Side-chain edits in a nanobody against a helix-turn-helix protein

The target was a bacterial helix-turn-helix domain-containing protein.

Target sequence: MATKHLNQIDLAARWNISHRTLERWRWTGEGPRFVKLGGRVVYRLEDVEEYEREQIRASTADIPTKPAA

Starting nanobody, numbered sequentially along the chain: AVQLQASGGGFVQPGGSLRLSCAASGFTFSNYDMGWFRQAPGKEREFVSAIMSSDGSTYYADSVKGRFTISRDNSKNTVYLQMNSLRAEDTATYYCAAESSDYYYGRRPAFYWGQGTQVTVSS

All structures and binding outcomes described here were computed, and none was measured.

With D55->E and Y104->T introduced, the binder's predicted affinity rose, and this mutant became the current lead. In CDR2, E55 lost the salt bridge to target R20. In CDR3, T104 gave up packing against target F34 and K36 but kept the backbone hydrogen bond to K36. The ring thus appeared dispensable, although these losses did not explain the gain.

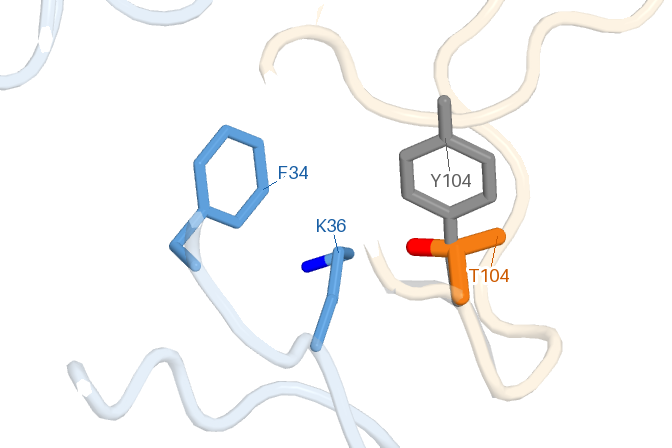
Y104->T beside target F34 and K36, with the old side chain gray, the new one orange and target residues blue. Each close-up shows one of several predicted models, with close polar atoms joined by dashes; a bond that most other predictions lack is treated as absent in the text.

Judged against the current lead, S57->D, Y105->G and A110->K conferred greatly diminished predicted binding. D57 turned a hydrogen bond with target R20 into a salt bridge, and position 110 still made no lasting contact. Glycine removed the tyrosine that had lain against target R33, F34, V35, R44 and D47 and hydrogen-bonded to D47, probably the costliest change.

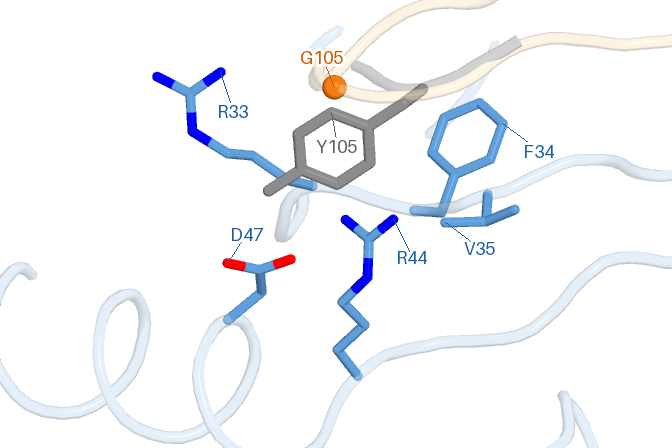
Y105->G with target R33, F34, V35, R44 and D47.

For S100->Y, S101->Y and Y103->T, modelled binding deteriorated sharply. Position 100 stayed marginal, and Y101 gained packing against target G38 and G39. The short T103, however, lost the tyrosine's hold on target V35 and L37, suggesting that covering this hydrophobic strand mattered more.

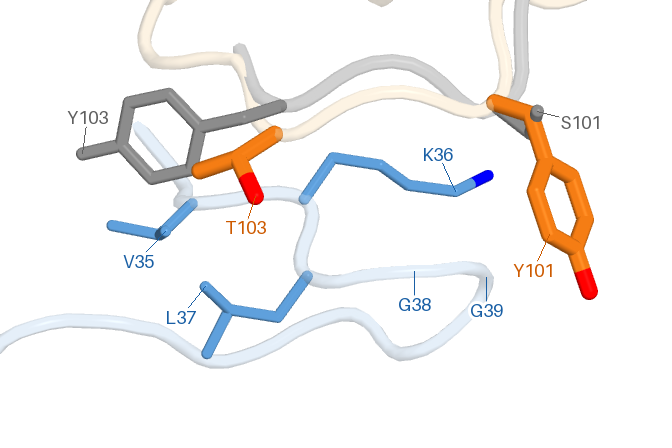
S101->Y and Y103->T along target V35 to G39.

The predicted effect of E55->D, S57->A and E99->M on binding was favorable, and all three were carried forward. D55 restored the salt bridge to target R20, while A57 lost its hydrogen bond there. M99 surrendered a salt bridge to target K36 but still packed against it and now reached W27. Extra nonpolar contact with that tryptophan plausibly helped, though no edit was tested alone.

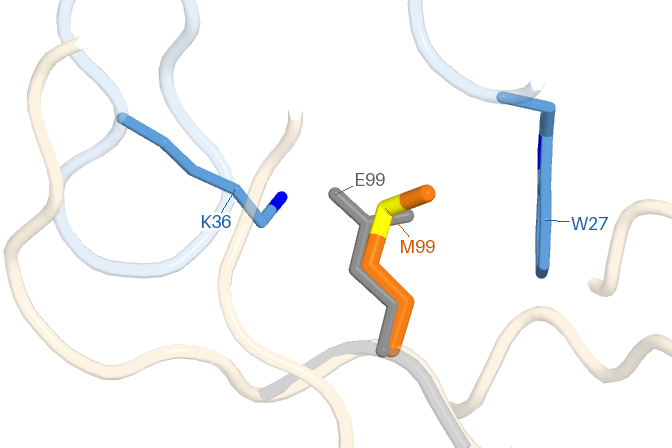
E99->M with target W27 and K36.

The next mutant carried D102->Y and R108->H, and its computed affinity was lower. Position 102 only grazed target K36 in either form. H108 rested against target T28 and G29 but lacked arginine's hydrogen bond to the T28 backbone, a possible source of the decline.

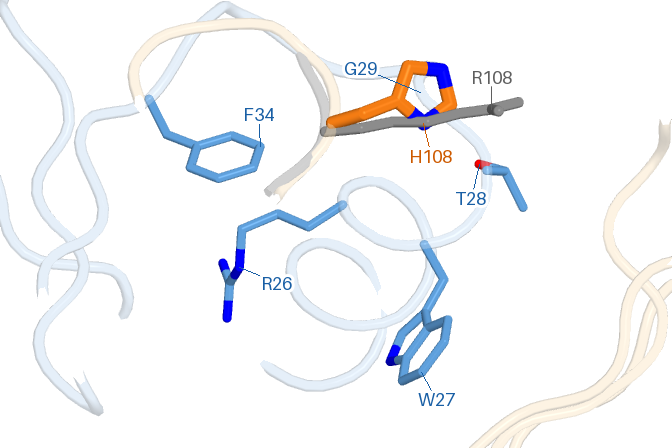
R108->H near target R26 to G29 and F34.

For the T104->Y and Y105->I mutant, the result was a large loss of predicted binding. Y104 regained packing against target K36. I105 still met target V35 and R44, but lost packing with R33 and D47 and the current lead's hydrogen bonds to R44 and D47. Hydrophobic bulk alone seemed a poor substitute for tyrosine at this partly charged patch.

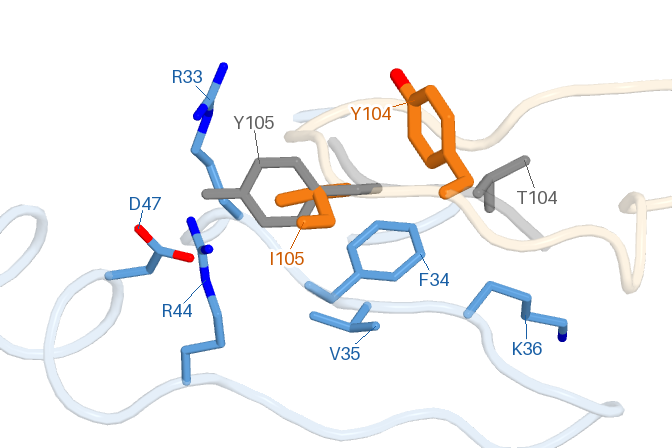
Y105->I and T104->Y with target R33 to K36, R44 and D47.

With S101->K, T104->Y and P109->G introduced, expected affinity fell steeply. In the current lead, S101 and T104 made backbone hydrogen bonds to target G38 and K36, respectively, and P109 lay against F34 and K36. The mutant could not be placed reliably on the target, so its contacts offered no explanation.

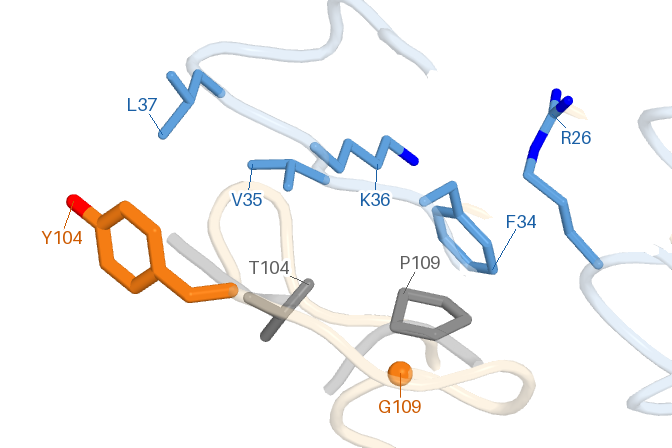
T104->Y and P109->G with target R26 and F34 to L37.

Against the current lead, Y103->E, Y105->G and R108->L conferred much weaker modelled binding. E103 left target V35 and L37, G105 only brushed R33, and L108 let go of T28 and G29. The binder shifted and lost its backbone bonds to target K36 and G38, suggesting that the replaced side chains had together held CDR3 in register.

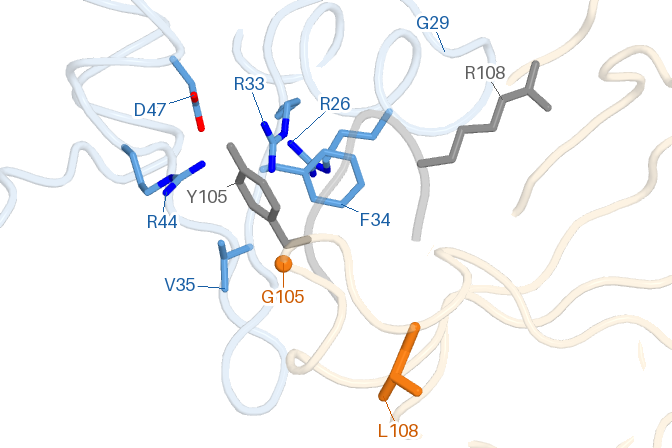
Y105->G and R108->L with target R26, G29, R33 to V35, R44 and D47.

For G35->L and S101->T, predicted binding deteriorated greatly, and no dependable complex emerged. Binder G35, in CDR1, had sat just within reach of target W27, where leucine may not fit. Branched threonine might also have disturbed the backbone bond to target G38.

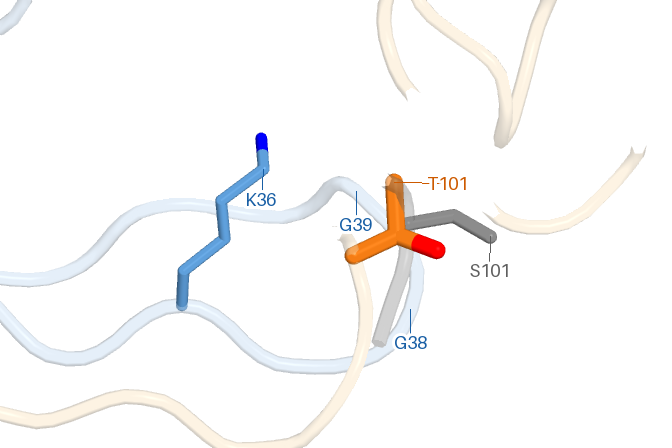
S101->T near target K36, G38 and G39.

The computed effect of D33->F and G106->Y on binding was strongly detrimental, leaving the binder's position uncertain. D33 had only skimmed target W27, whereas G106 had bonded backbone to backbone with target F34. A large side chain could have obstructed that close approach.

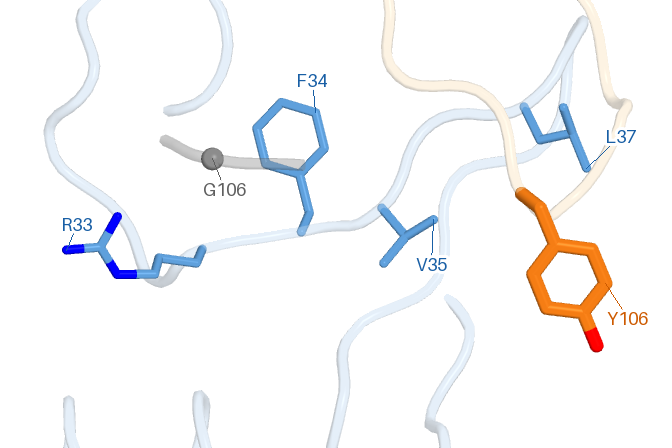
G106->Y, overlaid on the current lead's pose, with target R33, F34, V35 and L37.

Another mutant combined D33->K, D55->F and Y59->H, and its predicted affinity was far lower. No reliable arrangement was found. Phenylalanine could not have kept the D55 salt bridge to target R20, and histidine may have been too short to replace Y59, which had spanned target R20, E23 and R24 and hydrogen-bonded to E23. The role of the charge reversal at binder position 33 was unresolved.

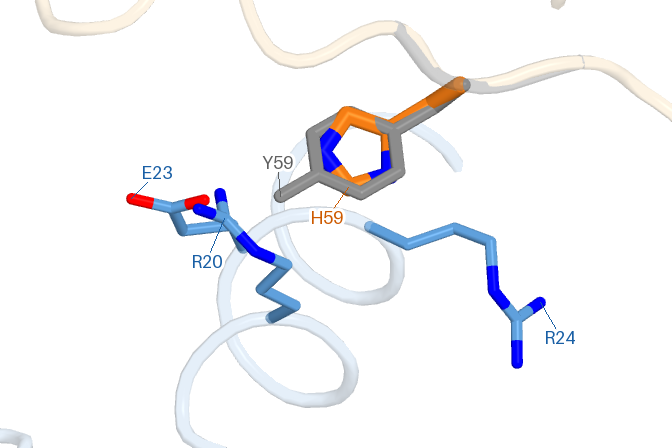
Y59->H, overlaid on the current lead's pose, with target R20, E23 and R24.

For S101->D and T104->R, the result was approximate parity in predicted binding, and the current lead was retained. D101 kept the packing and backbone bond with target G38, and R104 kept the backbone bond with K36. Reliance on main-chain atoms probably let both positions accept these charges.

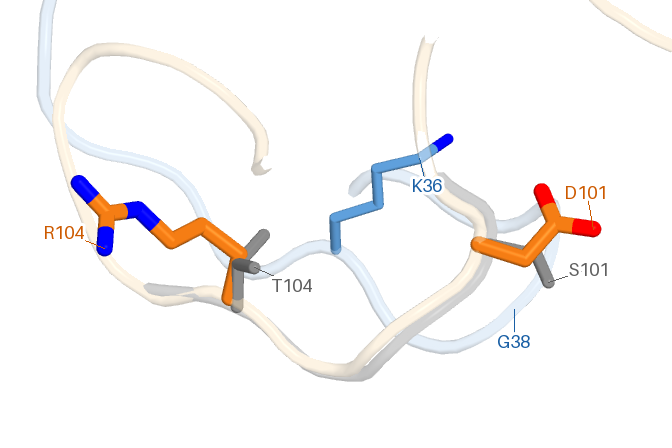
S101->D and T104->R with target K36 and G38.

With Y105->N, G106->W and R108->N introduced, modelled affinity fell markedly. W106 spread across target R33 to V35 and V42 to R44, but N105 made only glancing contact and N108 none that persisted. The backbone bonds from binder positions 104 and 106 to target K36 and F34 also disappeared. The new packing apparently could not repay these losses.

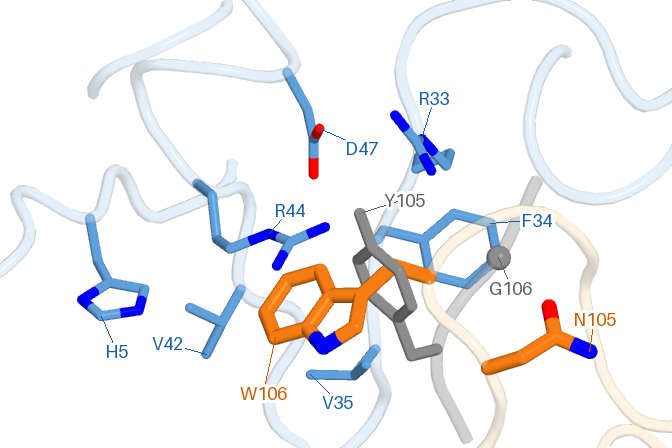
G106->W and Y105->N with target H5, R33 to V35, V42, R44 and D47.

Judged against the current lead, D55->T, Y59->R and R108->Y conferred far poorer predicted binding, with no trustworthy placement. The edits removed the acid paired with target R20 and the arginine bonded to the T28 backbone. R59 would also have brought positive charge toward target R20 and R24, where repulsion was plausible.

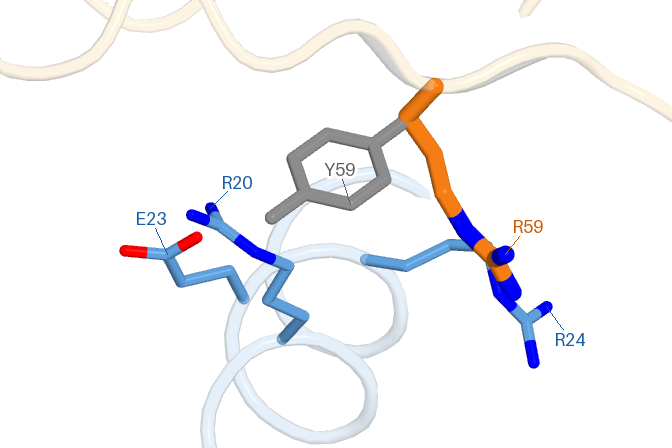
Y59->R, overlaid on the current lead's pose, with target R20, E23 and R24.

For Y59->W and R107->T, computed binding deteriorated severely. W59 packed against target R24 and W27, abandoning R20 and the hydrogen bond to E23. T107 lost arginine's salt bridge to target E54, its hydrogen bond to the G31 backbone and its packing against G29 and R33. Relieving the like-charge contact with target R33 evidently did not compensate.

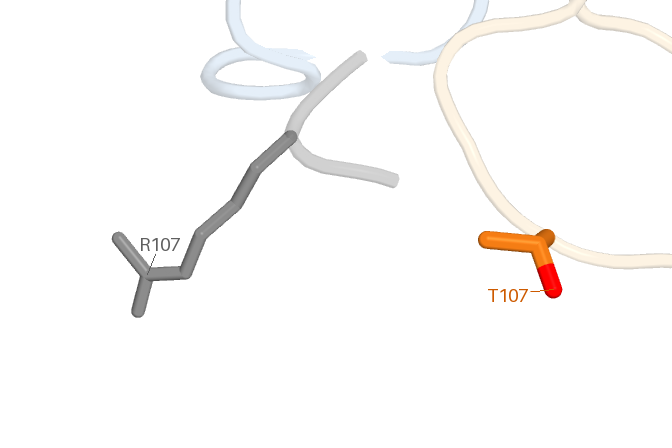
R107->T, with the earlier binder overlaid on the new pose and no target residue near enough to draw.

The effect of A50->V and D102->N on expected binding was highly detrimental, and the complex could not be modelled with confidence. A50 had packed directly against target W27, whereas D102 scarcely reached K36. Crowding of the tryptophan by valine was therefore the likelier cause, though unproven.

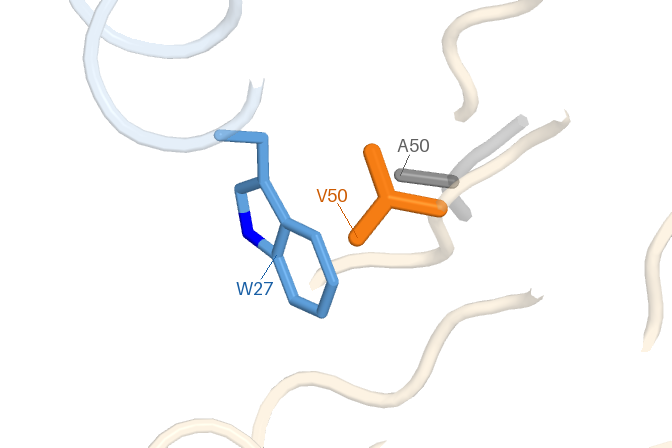
A50->V beside target W27.

A further mutant carried S101->R and P109->G. Its predicted affinity was raised, and it became the current lead. R101 preserved the contacts with target G38. G109 exchanged proline's packing against target F34 and K36 for a backbone hydrogen bond to R26, perhaps enabled by glycine's flexibility and free amide. Binder R108 gained packing against target W27, while Y103 lost target L37 and R107 lost its bond to G31. P109->G had fared badly alongside S101->K and T104->Y, so the outcome apparently depended on its companions.

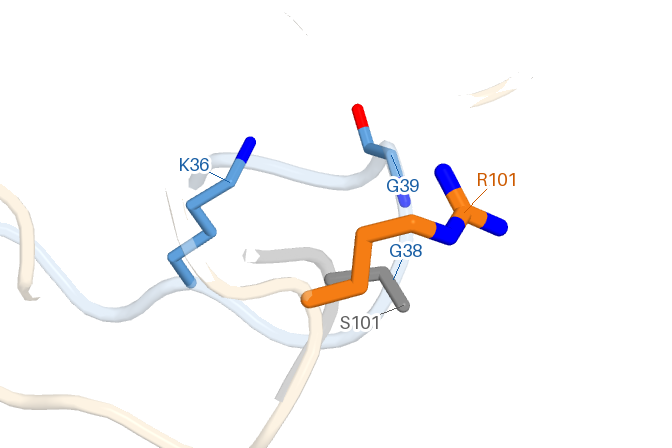
S101->R with target K36, G38 and G39.

This mutant was the best overall and was predicted to bind far better than the starting nanobody, with a confidently modelled interface. It carried S57->A, E99->M, S101->R, Y104->T and P109->G.

Final sequence: AVQLQASGGGFVQPGGSLRLSCAASGFTFSNYDMGWFRQAPGKEREFVSAIMSSDGATYYADSVKGRFTISRDNSKNTVYLQMNSLRAEDTATYYCAAMSRDYTYGRRGAFYWGQGTQVTVSS

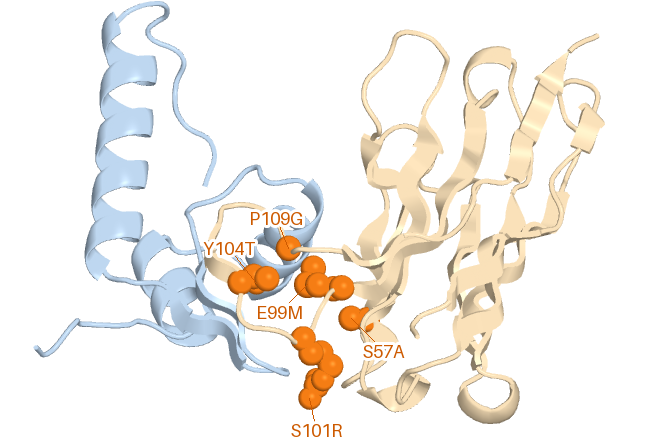
The final complex, with the target pale blue, the binder pale orange and side chains that differ from the start as orange spheres.

Overall, the predictions favored a nonpolar pocket around target W27, built from binder F37, F47, A50, M52, M99 and F111, with positions 35 and 50 kept small. Facing the target helix at R20 to R24, they favored aspartate at binder position 55 and tyrosine at 59. In CDR3, they favored tyrosine at 103 over target V35, tyrosine at 105 reaching D47, arginine at 107 paired with E54, and arginine at 108 along W27 to G29. Binder positions 101, 104, 106 and 109 supplied backbone hydrogen bonds, with some side-chain freedom at the first two and glycine at the others. Although edits were only tested in combination, the predictions argued against replacing Y59, Y103 or Y105, shortening R107 or R108, or adding bulk at G35, A50 or G106.